Antibody Fv designs against D,D-heptose 1,7-bisphosphate phosphatase

The target is bacterial D,D-heptose 1,7-bisphosphate phosphatase, whose residues are written without a prefix: MEKNNCIMTKKYIFLDRDGVIFKYRQNRYVNCVDDIEYIDGSLLALKKLHSAGVSVIVISNQAGVGKGLMMTEALSKITERMLDDAAKAGGEILDVFYCTHNVDENCDCRKPRPGLIFSAAKKYGFDPSKTYLIGDNISDIEAGRNGGCKTILVKTGNAALKPSDEWTAKPDFIEPDLLSAVKRVLNEDFGLI

The starting Fv is numbered sequentially along its heavy (H:) and light (L:) chains: VH: QVQLVQSGAEVKKPGSSVKVSCKASGYTFTVSHINWVRQAPGQGLEWMGRVNVYYGKTDYAEKFKKRVTITADKSTSTAYMELSSLRSEDTAVYYCARELLWSNALDYWGQGTLVTVSS VL: EIVLTQSPDFQSVTPKEKVTITCSANSAISDVYWYQQKPDQSPKLWVHGTSNLASGVPSRFSGSGSGTDFTLTINSLEAEDAATYYCHHLYNLPLTFGGGTKVEIK

Backbone model:
């Protein structure tokens, strides 16, 4: 082993939840397990990541809790179902990091701030510049950029969103959906496909 | 109505082991860590370790790493902490505490279990 | 390992007076968490994320700080506030506590 650093044996990736794994809900949160709908191919994408030894960390703004629109226990039940469904599909979600503050609480964790990225990277001992954040919104791309990640925008979120010159950060790549994004990541940077 | 209910007080001899249980109710047990924190008489709080309930993964304080085993049984919603090779210095109240996977706090605590190690 | 040093170890304070408790980390951390413990009781989460009061905590409490220095303040001490207060972090492993500050009514 070289004296400089330990050889990293685990690989990580950041995924947004809504508009990436779950179908985007116009003007409403996912408030209960019955609200969960998966984007076609998202569970297969989780399986591909797991089979390639890439650990998935979910990063999500969940302001509905801070606004009093969703109870903490509802978020817990939704999370349990997501973990179960990923496992049943042959995938794995290693961990979840949520910001549950109201949008006006000026916290460090709500995207586009990178606080959740830094918290996860510290917890698992990895360099965010060695991985990707896959999201569906400008706030995801900015959070990823601010956290030092490569960024991929998927088109499965709010359909009206397009990168523009007014975006403060542009994604490194754009893909139709999570499955396509995962195939790119595994082919180009992790040497698998 | 989140509750963490711990097993009763125990008296142990040096060199033996103790296993304390922590039964959770009123919340989604699997979407949490269960942390174990002890408090010797007249002393402060000391973090021992935790278990990720969903995956069974553990993190231990270095001081306890060779003597502690923390587990969780999803089917009974119960976490366990086993401490081996007991010494008189291990006399303490042992607490379990909930940490939601995405939370940054130990927001609900068990009532505590007194373990007395008498020589 | 992050070491949290609380000061003072003990305060005896006249009712209605201000109480200030400090928590100093040996290196920068993102946040601290405060717990209140009364004799023969389990600790209770009191302040999370440095400055956010837990549910049911009176507004006379406030938390502040950043980097290495954090403070819990009781602006006007009430009898029911007599307790031991602990700071705690979840910045990295191990998840250590401060040594505690016992607050009594004079």
């Amino acid at each position: 082993m070289e004296k400089n650093n330990c050889i990293m044996t685990k690989k990580y990736i950041f995924l947004d939840r809504d508009g990436v794994i779950f179908k985007y809900r116009q003007n409403r949160y996912v408030n209960c397990v019955d609200d969960i709908e998966y984007i076609d191919g998202s569970l297969l994408a989780l399986k591909k990541l797991h089979s390639a030894g890439v650990s998935v960390i979910v990063i999500s703004n969940q302001a509905g809790v801070g606004k009093g629109l969703m109870m903490t226990e509802a978020l817990s039940k939704i999370t349990e179902r997501m973990l179960d469904d990923a496992a049943k599909a042959g995938g794995e979600i290693l961990d979840v990091f949520y910001c549950t503050h109201n949008v006006d609480e000026n916290c460090d964790c709500r995207k586009p701030r990178p606080g959740l990225i830094f918290s996860a990277a510290k917890k698992y001992g990895f360099d965010p510049s060695k991985t990707y954040l896959i999201g569906d919104n400008i706030s995801d791309i900015e959070a990823g950029r601010n956290g030092g990640c490569k960024t991929i925008l998927v088109k499965t979120g709010n359909a009206a969103l397009k990168p523009s010159d007014e975006w403060t950060a542009k994604p490194d790549f754009i893909e139709p959906d999570l499955l396509s994004a995962v195939k790119r990541v595994l082919n180009e940077d992790f040497g698998l496909i | 109505q989140v509750q963490l209910v711990q097993s009763g007080a125990e008296v142990k001899k040096p060199g033996s082991s103790v296993k304390v249980s922590c039964k959770a109710s009123g919340y989604t047990f699997t979407v949490s860590h269960i942390n174990w924190v002890r408090q010797a008489p007249g002393q402060g709080l000391e973090w021992m370790g935790r278990v990720n309930v969903y995956y069974g993964k553990t993190d231990y304080a270095e001081k306890f790493k060779k003597r502690v085993t923390i587990t969780a049984d999803k089917s009974t919603s119960t976490a366990y902490m086993e401490l081996s090779s007991l010494r008189s210095e291990d006399t303490a109240v042992y607490y379990c505490a909930r940490e939601l996977l995405w939370s940054n706090a130990l927001d609900y605590w068990g009532q505590g279990t007194l373990v007395t190690v008498s020589s | 390992e992050i070491v949290l040093t609380q000061s003072p170890d003990f305060q005896s304070v006249t009712p209605k007076e201000k109480v200030t408790i400090t928590c100093s980390a040996n290196s920068a951390i993102s946040d601290v968490y405060w717990y209140q413990q009364k004799p023969d009781q389990s600790p209770k989460l009191w302040v999370h994320g440095t400055s956010n009061l837990a549910s049911g905590v009176p507004s006379r409490f406030s938390g502040s700080g950043s980097g290495t220095d954090f403070t819990l303040t009781i602006n006007s001490l009430e009898a029911e506030d007599a307790a031991t207060y602990y700071c705690h972090h979840l910045y990295n492993l191990p998840l250590t506590f401060g040594g505690g500050t016992k607050v009594e009514i004079k």

All structures and binding outcomes here are computational estimates, and none has been measured.

The first design makes the replacement H:T28I in CDR-H1, where the threonine hydrogen-bonds to target E73 through both backbone and side chain and rests against E80. Predicted binding is far weaker, and the Fv can no longer be placed reliably. Isoleucine is larger and has no hydroxyl, so it probably suits this acidic helix poorly.

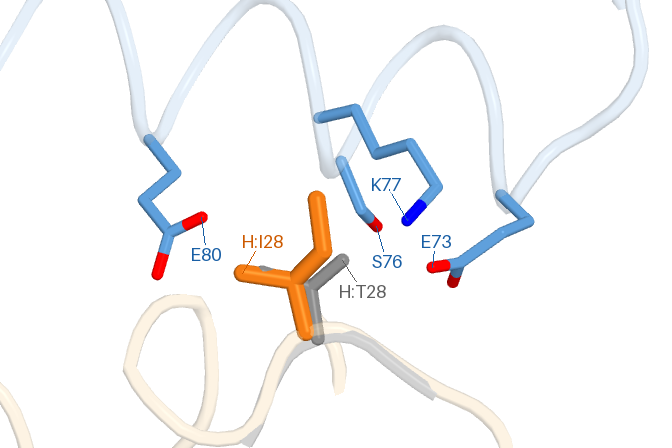
H:T28I on the earlier pose near E73 and E80, with the old side chain gray, the new one orange and target residues blue. Only one of the repeated predictions is pictured each time, with dashes for its possible hydrogen bonds; the text counts only contacts that most of the models share.

H:Y54W alters a CDR-H2 tyrosine that lies against L83 and D84, hydrogen-bonding to their backbone and to the D84 side chain. Predicted affinity falls sharply relative to the start. No dependable pose emerges, but the larger indole may not fit where the tyrosine ring meets the helix.

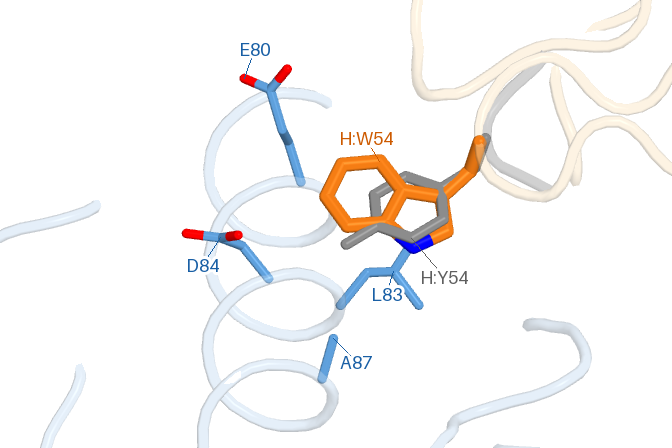
H:Y54W beside target E80, L83, D84 and A87.

Next comes H:Y55D, at a neighbouring tyrosine that covers the target loop E92, I93 and L94 and hydrogen-bonds to the I93 backbone. This design is predicted to bind much worse than the start. Its placement is uncertain; plausibly, aspartate both gives up the ring's broad surface and brings a negative charge near E92.

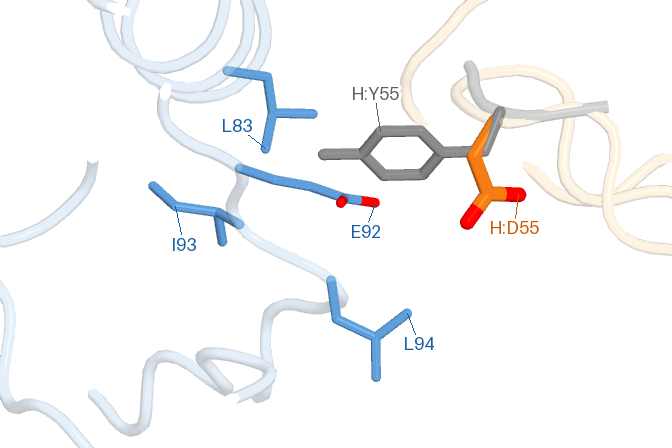
H:Y55D overlaid on the earlier pose, with target E92, I93 and L94.

In H:Y27R, the replaced CDR-H1 tyrosine only grazes E73. Predicted binding is much weaker, with no convincing pose. So slight a contact does not explain the loss, and the ring may instead support the shape of its own loop.

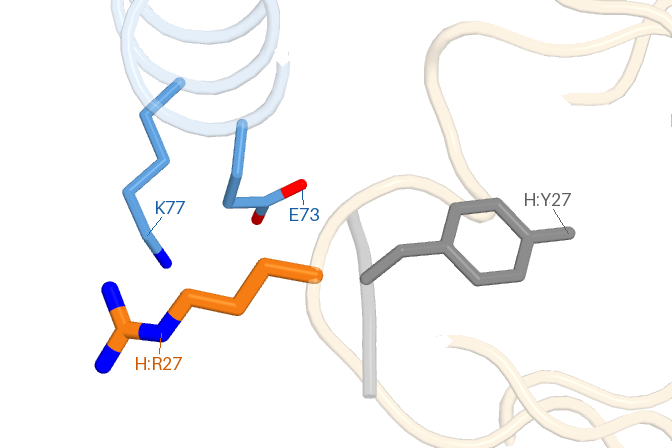
H:Y27R on the earlier pose, near target E73 and K77.

H:W102I changes the CDR-H3 tryptophan that nestles against L75, F97 and Y98. The replacement is predicted to be strongly deleterious and leaves the complex poorly defined. Isoleucine is hydrophobic too, but probably cannot span the surface between helix and strand that the indole covers.

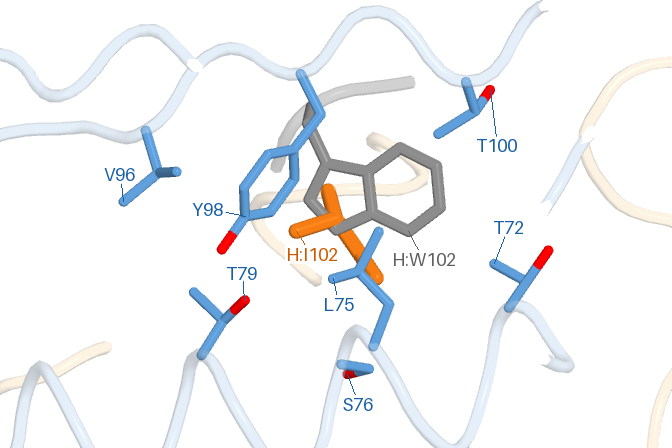
H:W102I among target L75, S76, T79, V96 and Y98.

H:Y54H/L:N52Q replaces both the tyrosine on L83 and D84 and a CDR-L2 asparagine in marginal contact with E105. The pair is predicted to bind worse, so the starting Fv remains the best design so far. There is no trustworthy pose to inspect. The smaller, more polar histidine may cover L83 less well, although either replacement could be responsible.

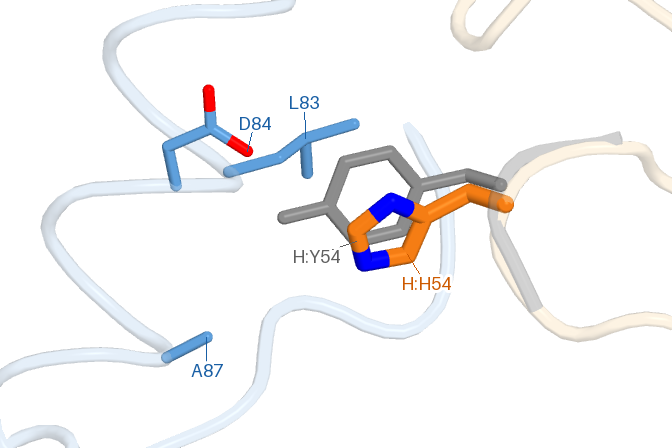
H:Y54H superposed on the earlier pose, with target L83, D84 and A87.

L:L93K puts lysine in place of a CDR-L3 leucine that has no steady contact with the target. Predicted affinity rises, and this becomes the best design so far. The lysine finds no lasting partner either, and H:Y55 loses its contact with target L94, so the contacts do not account for the gain.

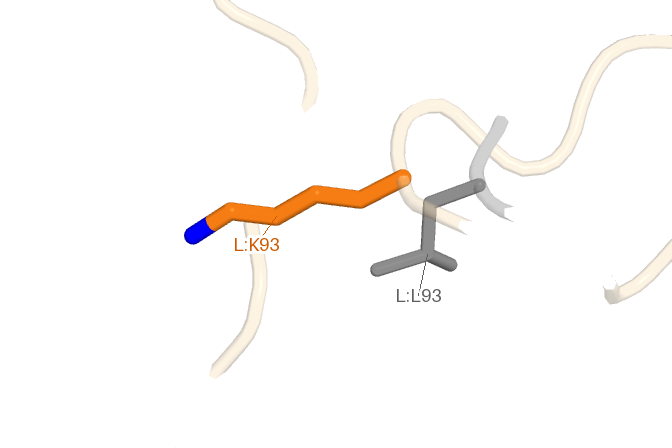
L:L93K, with no target residue close enough to be drawn.

On this background, H:T28N/H:W102E changes the threonine bonded to E73 and the tryptophan, which now lies against L75, S76 and Y98. Predicted binding is far weaker, and no reliable pose is found. The effects cannot be separated, though a carboxylate is probably a poor substitute on a largely nonpolar patch, and asparagine may not reproduce the threonine's hydrogen-bond geometry.

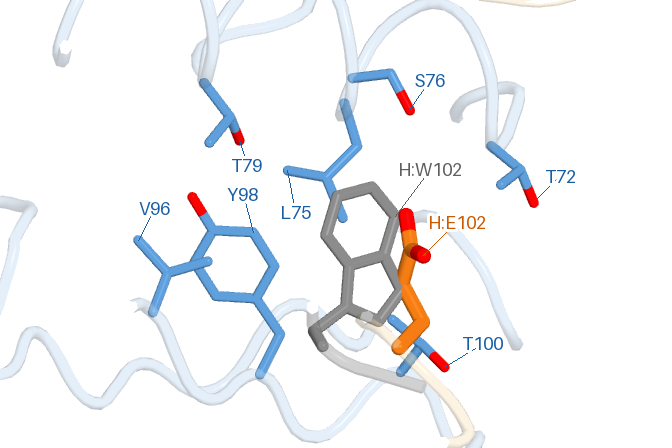
H:W102E on the earlier pose, among target L75, S76 and Y98.

H:A105G/L:Y91Q involves a CDR-H3 alanine without a persistent target contact and a CDR-L3 tyrosine that leans on K122 and hydrogen-bonds to it. The design is predicted to bind better, and both replacements are carried forward with L:L93K. The glycine has no steady contact, while the glutamine still lies against K122 without the hydrogen bond. These contacts do not explain the improvement or show which replacement produces it.

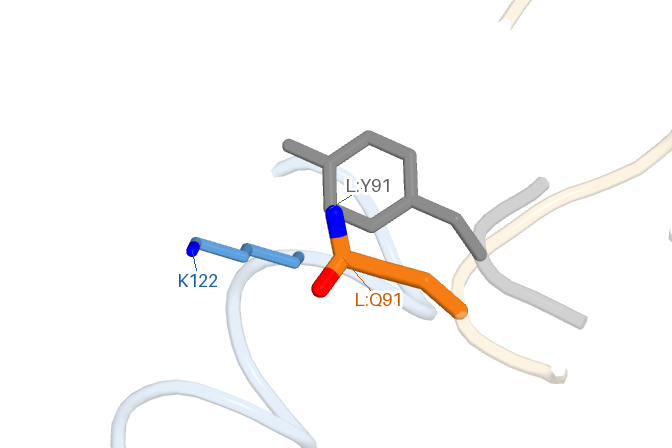
L:Y91Q beside target K122.

In H:W102L/L:N52S, the old tryptophan touches L75, S76 and Y98, and the old asparagine at this stage hydrogen-bonds to target H101. Predicted affinity falls steeply, and the binding mode becomes uncertain. The serine may contribute, but the result agrees with the isoleucine and glutamate designs in suggesting that H:102 needs a large, flat side chain.

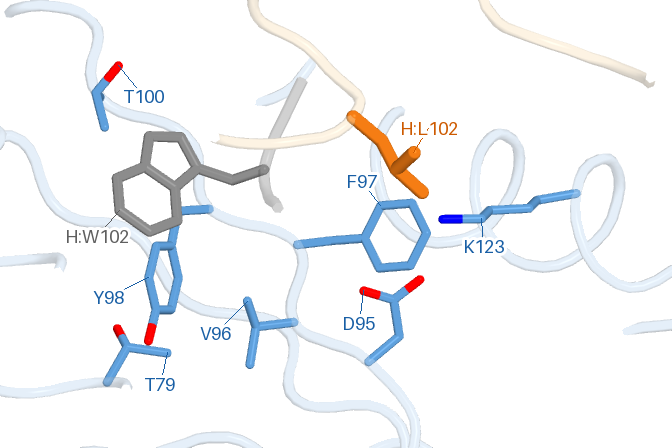
H:W102L laid onto the earlier pose, near target T79, V96, F97 and Y98.

L:Q91Y returns tyrosine to the position where glutamine lies along K122, leaving H:G105 in place. The reversion is predicted to be deleterious, so glutamine stays. Tyrosine also rests on K122, which leaves the reason unclear. The comparison does isolate L:Q91 as the preferred residue in this background, without establishing what H:G105 contributes.

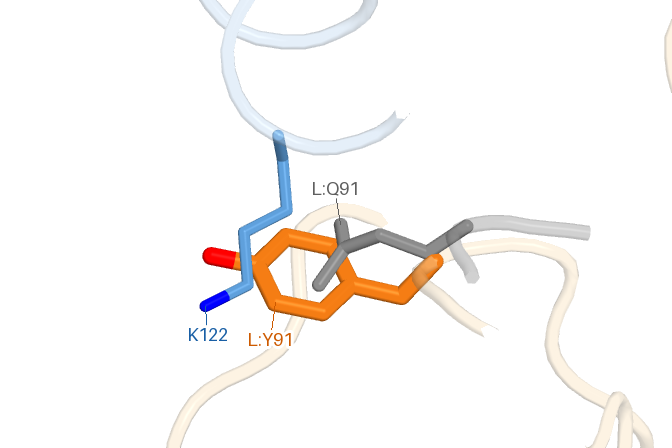
L:Q91Y next to target K122.

H:H33Y replaces a CDR-H1 histidine that scarcely reaches K123. Predicted binding is stronger, and the tyrosine joins the best design so far. It forms a hydrogen bond to K123, probably because the longer side chain carries its hydroxyl within reach of the lysine. A neutral partner seems apt here, as K123 already lies near the positive charge of H:R50.

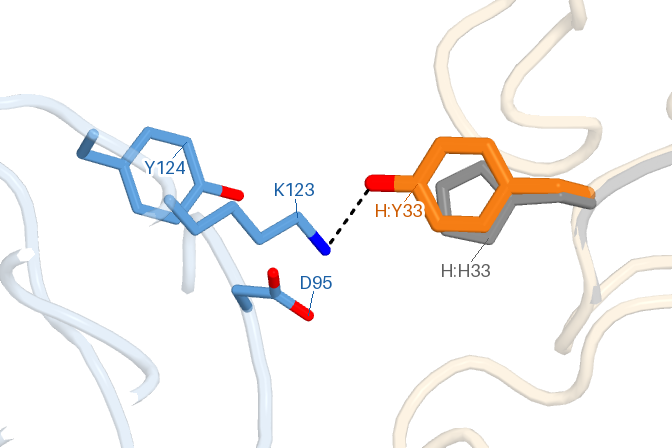
H:H33Y with target D95, K123 and Y124.

H:Y54F/L:Q91Y removes the hydroxyl from the tyrosine bonded to L83 and D84 and exchanges the glutamine on K122. This design is predicted to bind worse and is set aside. Phenylalanine stays against L83 and D84 without the hydrogen bonds, and L:Y91 still meets K122. Given its earlier result, L:Q91Y could account for the decline, but the pair alone cannot settle this.

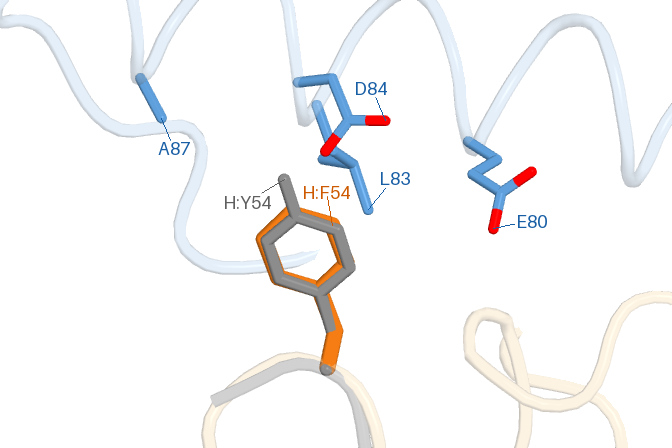
H:Y54F near target E80, L83, D84 and A87.

H:L101I/L:S30W changes a CDR-H3 leucine that sits on V96 and a CDR-L1 serine that just brushes K122. Predicted affinity falls, and neither replacement is kept. Isoleucine retains the V96 contact, while the tryptophan spreads over D108, G115 and F118. Added contact is thus no guarantee of a better prediction: the indole may be awkward to accommodate, or the β-branched isoleucine may strain CDR-H3.

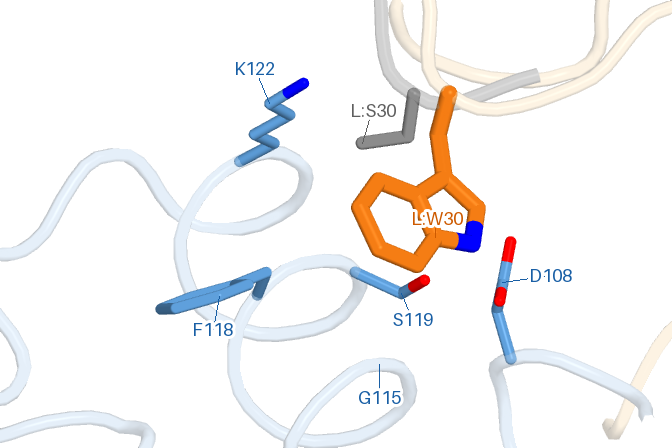
L:S30W with target D108, G115, F118 and K122.

H:Y27S places a small polar residue where the tyrosine lightly touches E73. Predicted binding is weaker than for the best design so far. Serine makes similarly marginal contact, while H:T28 gains a contact with S76 and H:W102 with T79. Since arginine also fares poorly here, the ring probably matters by organizing CDR-H1.

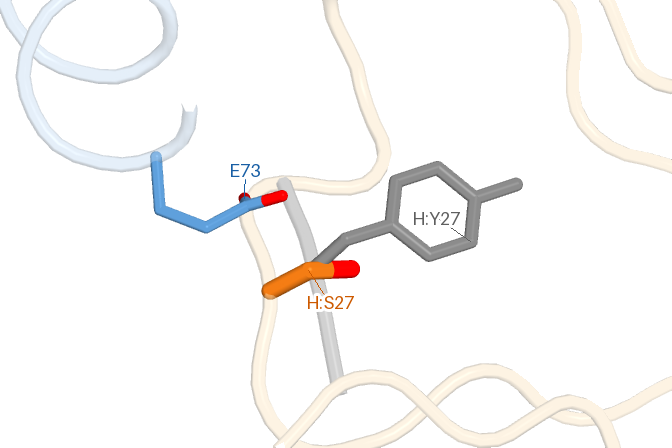
H:Y27S beside target E73.

H:Y54F is then made alone, at the tyrosine that both covers and hydrogen-bonds to L83 and D84. It is predicted to be about neutral, and the best design so far keeps its tyrosine. Phenylalanine preserves the packing and loses the hydrogen bonds, which suggests that the six-membered ring matters more than the hydroxyl. This fits the poorer tryptophan and histidine designs, and points to L:Q91Y as the likely liability in H:Y54F/L:Q91Y.

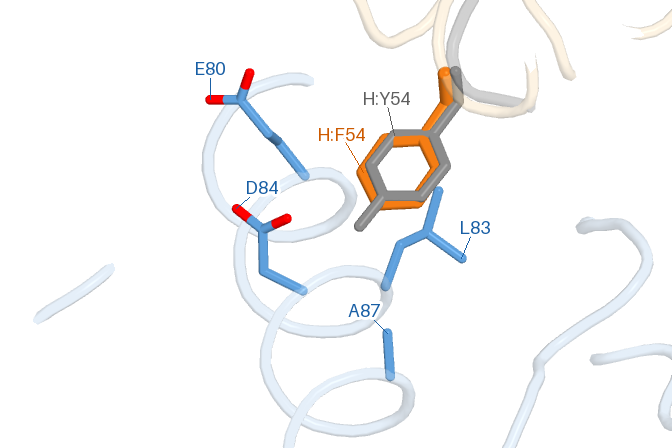
H:Y54F against target E80, L83, D84 and A87.

H:V31Y enlarges a CDR-H1 valine tucked against S76, T79 and E80. The design is predicted to bind far worse and has no well-defined pose. Valine seems to fill a tight space against the helix, where a tyrosine ring would probably clash.

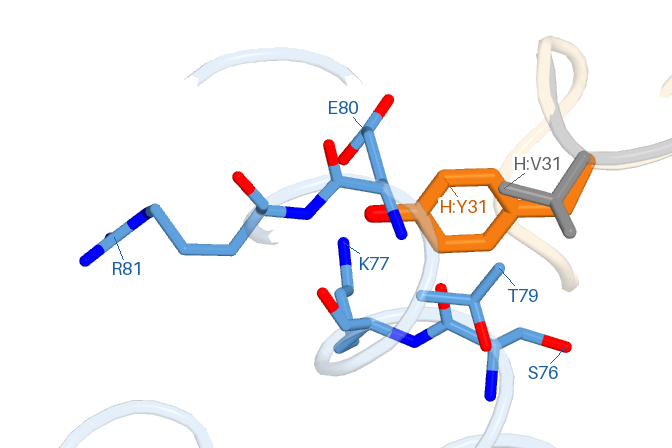
H:V31Y on the earlier pose, among target S76, T79 and E80.

The best design overall is H:H33Y/H:A105G/L:Y91Q/L:L93K. Its interface is modelled with confidence, and it is predicted to bind far better than the start.

Its sequence is: VH: QVQLVQSGAEVKKPGSSVKVSCKASGYTFTVSYINWVRQAPGQGLEWMGRVNVYYGKTDYAEKFKKRVTITADKSTSTAYMELSSLRSEDTAVYYCARELLWSNGLDYWGQGTLVTVSS VL: EIVLTQSPDFQSVTPKEKVTITCSANSAISDVYWYQQKPDQSPKLWVHGTSNLASGVPSRFSGSGSGTDFTLTINSLEAEDAATYYCHHLQNKPLTFGGGTKVEIK

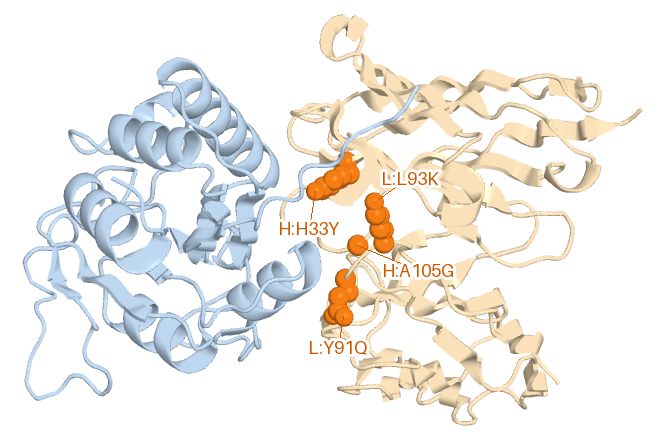
The whole final complex, with the target pale blue, the binder pale orange and side chains that differ from the start as orange spheres.

Against this target, the predictions favor an interface carried mainly by the heavy chain. Along the helix bearing E73 and E80, they favor compact CDR-H1 residues: a hydroxyl at H:T28 and a small hydrophobic side chain at H:V31. Broader surfaces call for aromatic rings, with tryptophan at H:102 against L75, S76 and Y98, tyrosine or phenylalanine at H:54 against L83 and D84, and tyrosine at H:55 against E92 and I93. Tyrosine is also preferred at H:33, where it hydrogen-bonds to K123, and at H:27, despite little direct contact. In the final model H:T30 hydrogen-bonds to E80, H:K57 forms a salt bridge with E92 and H:L101 rests on V96, although no design tests these individually.

The light chain touches the target more lightly. There the predictions favor glutamine over tyrosine at L:91 and lysine over leucine at L:93, for reasons the contacts do not reveal. They argue against extra bulk at H:31 or H:54, isoleucine at H:28, and giving up the rings at H:27, H:55 or H:102.